Antibody variants against a bacterial DUF35 domain-containing protein

Target, a bacterial DUF35 domain-containing protein: MIPHRLQLDYNLAPGWLQPWVEALEAGSALARTCAACGKVSFVPLRTCTCGCAEGTWTPLPGTATLERRTEGADGSFALVTFDGADTSTVVRLESFPEEMNRGTIAAAKDGLPALVLRPLTQENTP

Starting antibody Fv, numbered sequentially along each chain: VH: QVQLVQSGAEVKKPGASVKVSCKASGYTFTDYIMHWVRQAPGQGLEWVGWIYPNGGQAFYAQKFRGRVTMTRDTSISTAYMELSRLRSDDTAVYYCARTLSFTRRSYTALDPWGRGTLVTVSS VL: QAVLTQPPSVSGAPGQRVTISCTGSSSNTGAYQKVHWYQQLPGTAPKLLIYENNKRPSGVPDRFSGSKSGTSASLAITGLQAEDEADYYCQSYGSYDTPNVFGGGTQLTVL

All structures and binding outcomes here are computational predictions, and none came from an assay.

1. The swaps H:Q57D and H:Y107V were predicted to weaken binding greatly relative to the parent, the best design so far. (H: and L: mark the antibody's heavy and light chains; target residues carry no prefix.) In CDR-H2, H:Gln57 had hydrogen-bonded to the Gly27 backbone and rested on Pro61, while H:Tyr107 of CDR-H3 had covered Thr58 and Pro59. The variant could not be placed reliably, so its contacts were unknown.

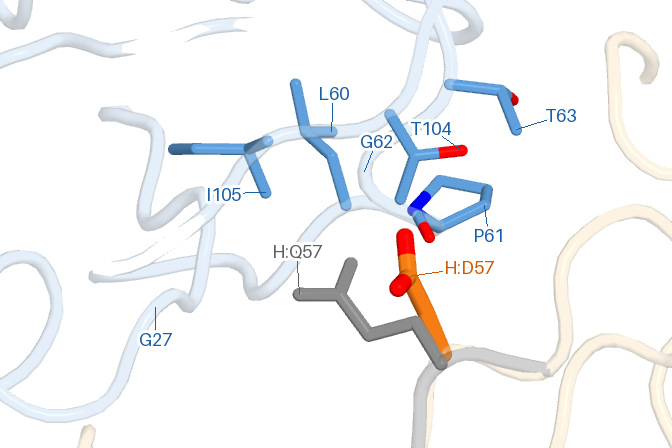
H:Q57D on the parent's pose, with the old side chain gray, the new one orange, and target residues including Gly27 and Pro61 blue. Dashes in these pictures mark polar contacts in a single prediction; the text counts only contacts that most of the models share.

2. Owing to H:Q57Y and H:R105N, the modelled complex weakened sharply. Besides replacing the glutamine, this variant removed the CDR-H3 arginine that formed a salt bridge with Asp86. Neutral asparagine cannot pair charges, but no trustworthy pose emerged to test that explanation.

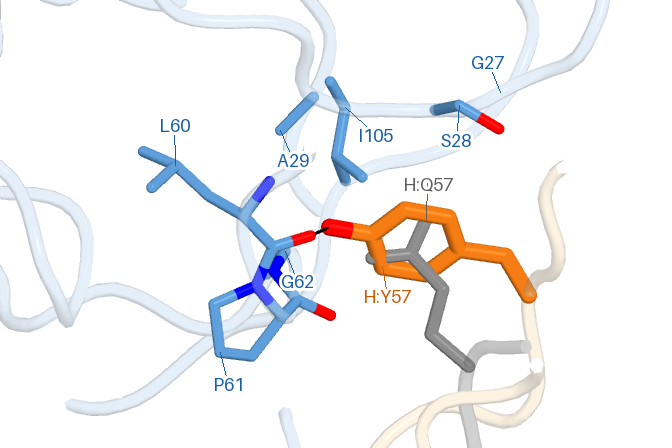
H:Q57Y beside target Gly27, Leu60 and Pro61.

3. L:Q33R was likely a major setback. In CDR-L1, L:Gln33 had hydrogen-bonded to Thr56. The longer, charged arginine may have fitted poorly there, although the variant's placement was too uncertain to tell.

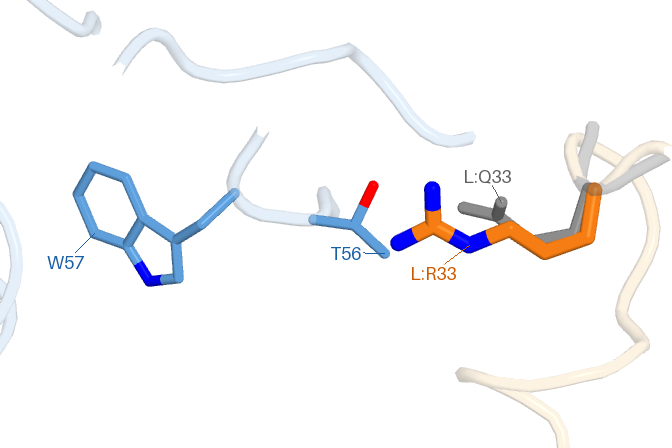
L:Q33R on the parent's pose, near target Thr56 and Trp57.

4. With L:S27D and L:Q33T, the variant's predicted grip was looser than before. L:Ser27 had only grazed Thr56, and threonine may have been too short to keep the glutamine's bond to that residue. Again there was no dependable pose.

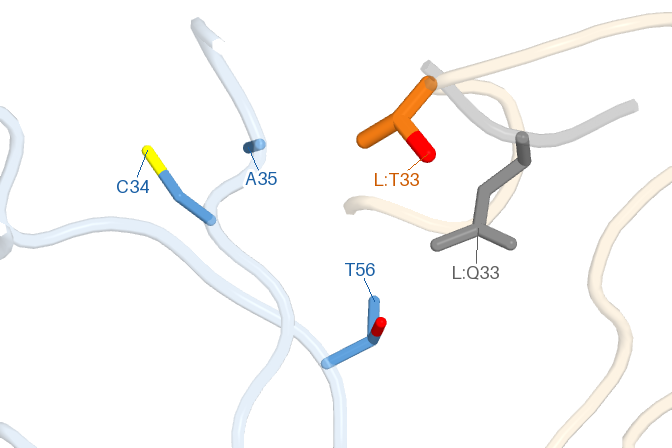
L:Q33T near target Cys34, Ala35 and Thr56.

5. H:S106P was predicted to strengthen binding greatly, and this variant became the parent. The CDR-H3 serine had hydrogen-bonded to the Pro59 backbone. Proline instead lay against Pro61, while neighbouring H:Tyr107 took over the backbone bond. The ring plausibly stiffened the loop and added nonpolar contact, outweighing the packing lost by H:Trp50 on Pro59 and L:Tyr32 on Thr33.

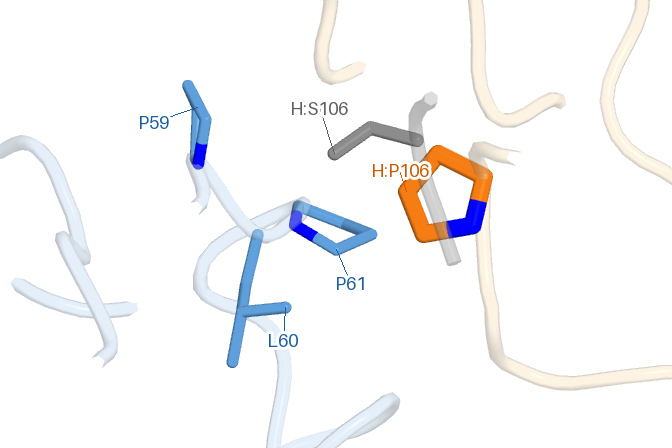
H:S106P beside target Pro59, Leu60 and Pro61.

6. Owing to L:Y32G and L:Y93Q, the computed complex strengthened, and both swaps were carried forward. L:Tyr32 had leaned on Ala35, Cys37 and Gly38; glycine made backbone-to-backbone hydrogen bonds with Ala35 and Ala36, and L:Ala31 also bonded to Ala35. Removing the ring probably let the loops approach each other. In CDR-L3, L:Gln93 traded the tyrosine's contacts with Thr56 and Trp57 for hydrogen bonds to Thr33 and Thr58. Neither swap could be credited alone.

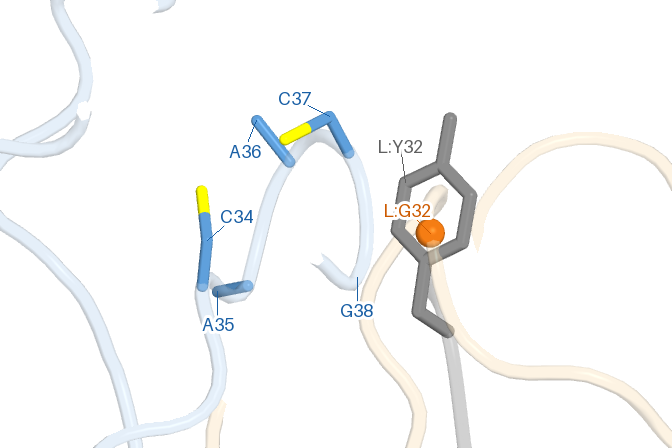
L:Y32G beside the target stretch from Cys34 to Gly38.

7. H:Y52P was likely a wash, and the parent stayed. This CDR-H2 tyrosine had touched Pro61 and Thr63 and hydrogen-bonded to Arg102. Proline kept only the Pro61 contact, but a new backbone bond between H:Gln57 and Pro61 may have compensated.

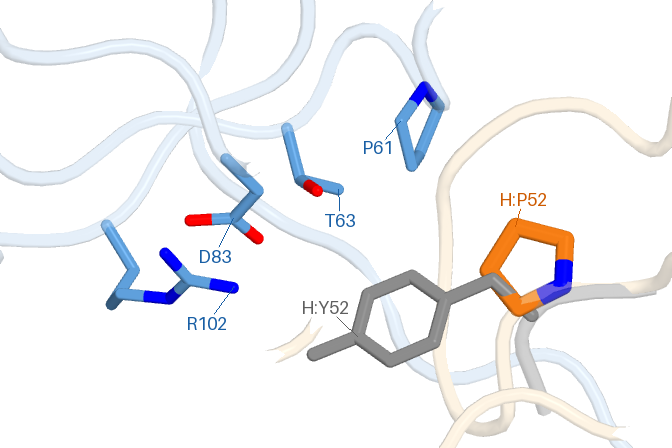
H:Y52P near target Pro61, Thr63 and Arg102.

8. The H:Y52Q and L:G32Y variant had a looser predicted grip than the parent. Glutamine still reached Pro61 and Thr63, though not Arg102. The restored L:Tyr32 lay on Ala35 and Cys37 in place of glycine's backbone bonds. Since H:Tyr52 had already proved replaceable, the light-chain swap seemed the likelier cause.

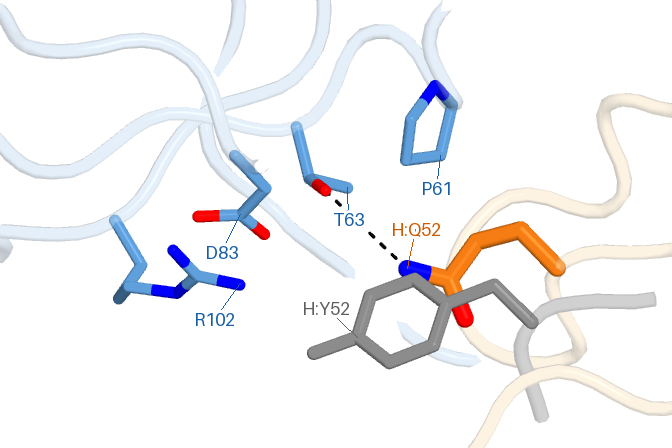
H:Y52Q near target Pro61, Thr63 and Arg102.

9. H:P106S with L:S95T was predicted to weaken binding greatly. Serine reclaimed the Pro59 backbone bond from H:Tyr107, and proline's packing against Leu60 and Pro61 vanished. L:Ser95 had merely brushed Trp57, and threonine found no lasting partner. Together with variant 5, this pointed mainly to the lost proline.

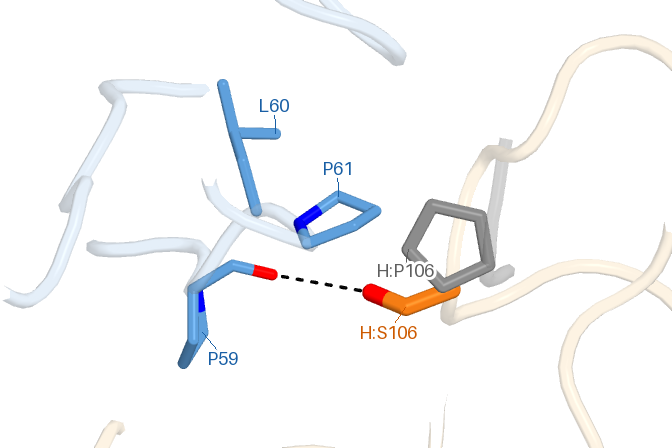
H:P106S beside target Pro59, Leu60 and Pro61.

10. Owing to H:Y52K and L:S95L, the modelled complex weakened severely. Lysine could have been repelled by Arg102, or leucine could have crowded Trp57, but without a credible pose both ideas remained conjecture.

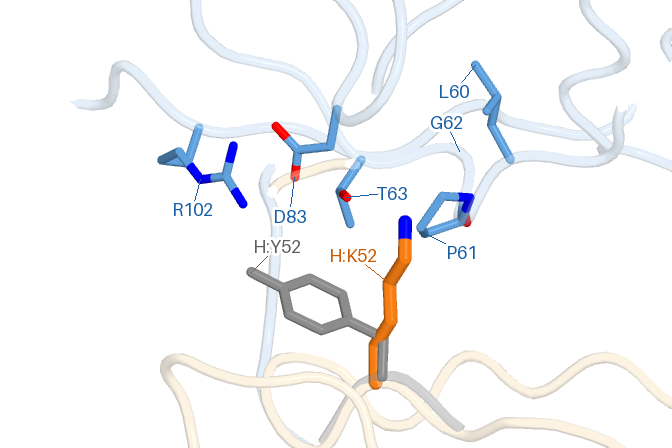
H:Y52K on the parent's pose, near target Pro61, Thr63 and Arg102.

11. The pair H:N54S and H:R104G was likely a wash and was not kept. Serine lost the asparagine's hydrogen bond to Gln122, and glycine gave up the arginine's packing against Asp83 and Arg102. Relief of the repulsion between H:Arg104 and Arg102 may have offset those losses.

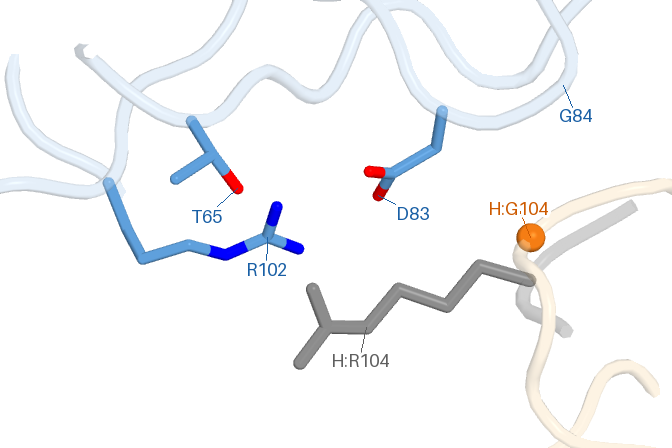
H:R104G near target Asp83, Gly84 and Arg102.

12. With H:I33F and H:N54Y, the predicted grip was tighter than before, making this variant the parent. In CDR-H1, phenylalanine settled against Pro61, which isoleucine had scarcely reached, although H:Tyr52 lost its own contact there. In CDR-H2, H:Tyr54 exchanged a hydrogen bond to Gln122 for packing against Leu120 and Gln122. H:Arg104 also gained a backbone bond with Gly84. The larger rings probably filled the interface better, but their contributions were not separated.

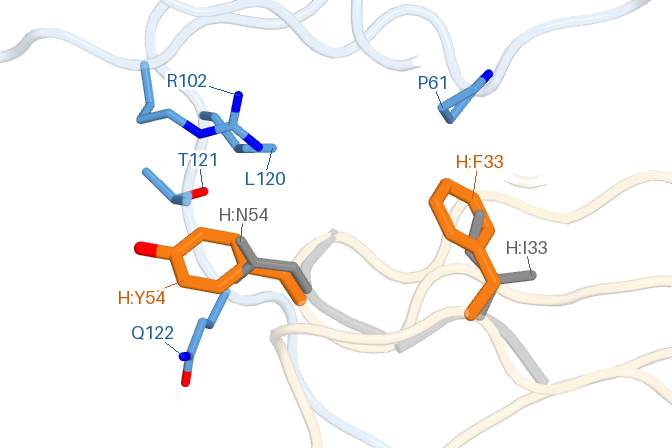
H:I33F and H:N54Y with target Pro61, Leu120 and Gln122.

13. H:G55R with L:S27N weakened predicted binding. Where the CDR-H2 glycine had made little contact, arginine reached Thr104 and Leu120 and formed a salt bridge with Glu123. The light-chain swap lost only a faint touch on Thr56. These contacts did not explain the decline.

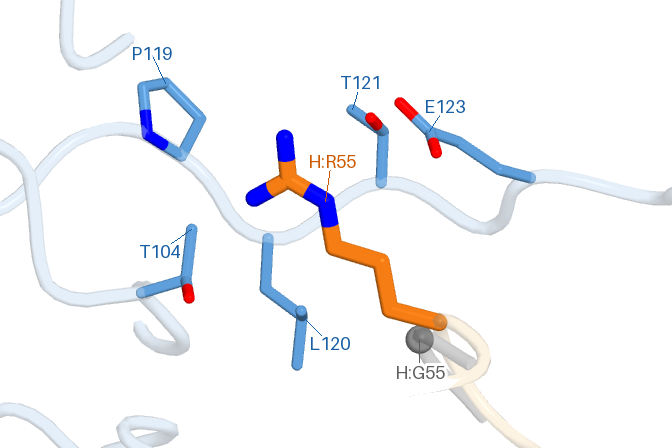
H:G55R near target Thr104, Leu120 and Glu123.

14. Owing to H:Y107K alone, the computed complex weakened greatly. Tyrosine had covered Thr58 and Pro59 and bonded to the Pro59 backbone, whereas lysine only skimmed Thr33 and Thr58. Hydrogen bonds from H:Arg105 to Ala85, L:Ala31 to Ala35 and L:Gln93 to Thr33 also disappeared, suggesting that the ring helped seat both chains.

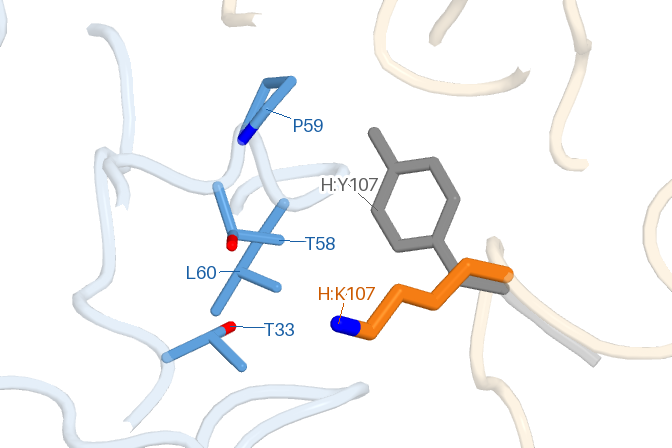
H:Y107K beside target Thr33, Thr58 and Pro59.

15. Combining H:Y52W and L:Y96W was likely a setback. H:Trp52 touched Pro61 and hydrogen-bonded to Thr63 but lacked the bond to Arg102. In CDR-L3, L:Trp96 kept Leu30 and gained Pro19 and Trp57 while leaving Pro59. The bulkier rings may have fitted less well, though the contacts gave no clear cause.

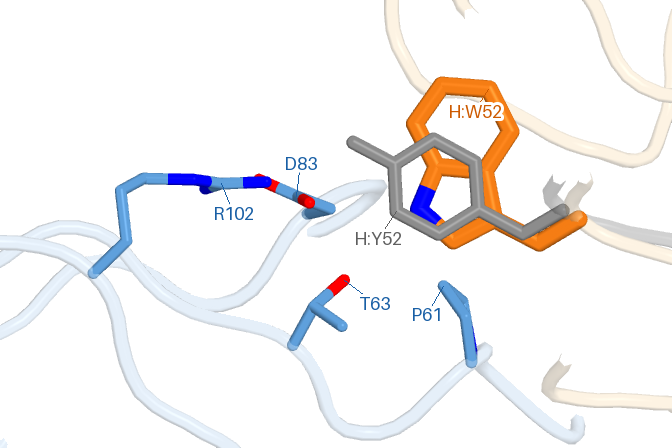
H:Y52W near target Pro61, Thr63 and Arg102.

16. The H:R104E and H:Y107V variant's predicted grip was far looser than the parent's. Glutamate kept the Gly84 backbone bond but brought negative charge beside Asp83, and valine made no stable target contact. Repulsion may have contributed, although variant 14 suggested that losing the tyrosine could have been enough.

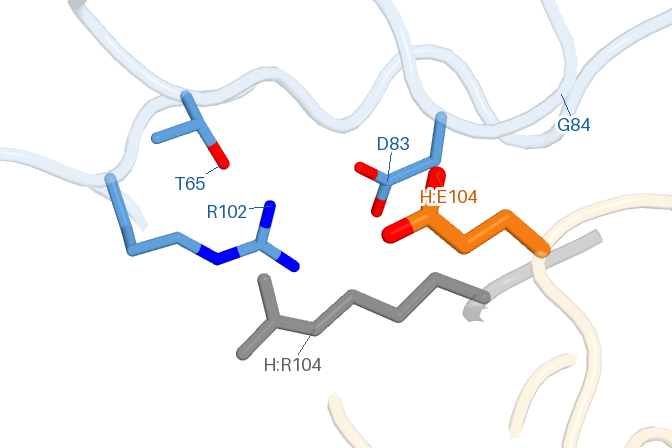
H:R104E near target Asp83, Gly84 and Arg102.

17. H:Y107M with L:S95G was predicted to weaken binding. Glycine brushed Trp57 much as serine had, but methionine found no steady hold, and L:Tyr96 slipped off Pro59. A flexible nonpolar chain apparently could not replace tyrosine's flat ring and hydroxyl.

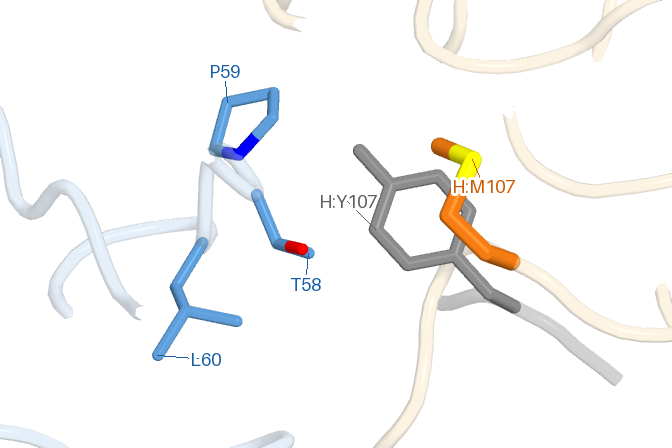
H:Y107M beside target Thr58, Pro59 and Leu60.

The best design overall was variant 12, which carried H:I33F, H:N54Y, H:S106P, L:Y32G and L:Y93Q. It was predicted to bind far better than the start, with a confidently modelled interface.

Its sequence: VH: QVQLVQSGAEVKKPGASVKVSCKASGYTFTDYFMHWVRQAPGQGLEWVGWIYPYGGQAFYAQKFRGRVTMTRDTSISTAYMELSRLRSDDTAVYYCARTLSFTRRPYTALDPWGRGTLVTVSS VL: QAVLTQPPSVSGAPGQRVTISCTGSSSNTGAGQKVHWYQQLPGTAPKLLIYENNKRPSGVPDRFSGSKSGTSASLAITGLQAEDEADYYCQSQGSYDTPNVFGGGTQLTVL

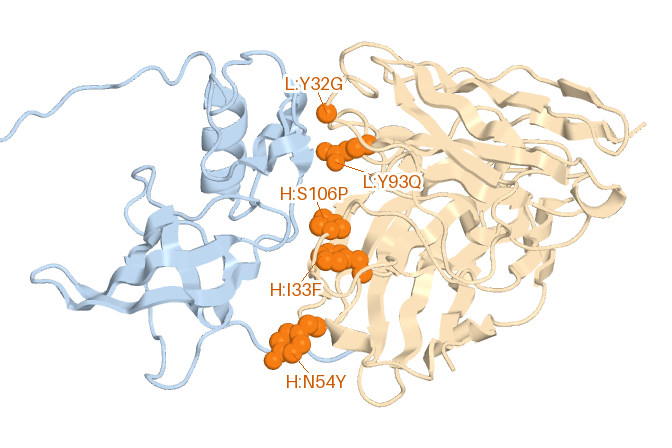
The whole final complex, with the target pale blue, the binder pale orange and the side chains that differ from the start as orange spheres.

The predictions favoured a binder that surrounded the target's Thr58 to Pro61 stretch with rings. The clearest evidence, from single swaps, supported H:Pro106 against Pro61 and H:Tyr107 over Thr58 and Pro59. H:Phe33, H:Trp50, H:Phe59, L:Tyr96 and L:Pro99 completed that cluster.

Around it, paired swaps favoured tiny L:Gly32 against the Ala35 loop together with polar L:Gln93 at Thr33 and Thr58, and aromatic H:Tyr54 at Leu120 together with H:Phe33. They also supported keeping H:Gln57 and the positive H:Arg105 opposite Asp86, although neither was changed alone. L:Gln33 was best left in place, even though it was not among the final contacts.

The predictions argued against replacing H:Tyr107 or H:Pro106, and against arginine in place of L:Gln33. Less certainly, they disfavoured bulk in place of L:Gly32 and an acidic side chain beside Asp83. H:Tyr52 and H:Arg104 tolerated some swaps, while extra contacts, even a new salt bridge, did not guarantee better predicted binding.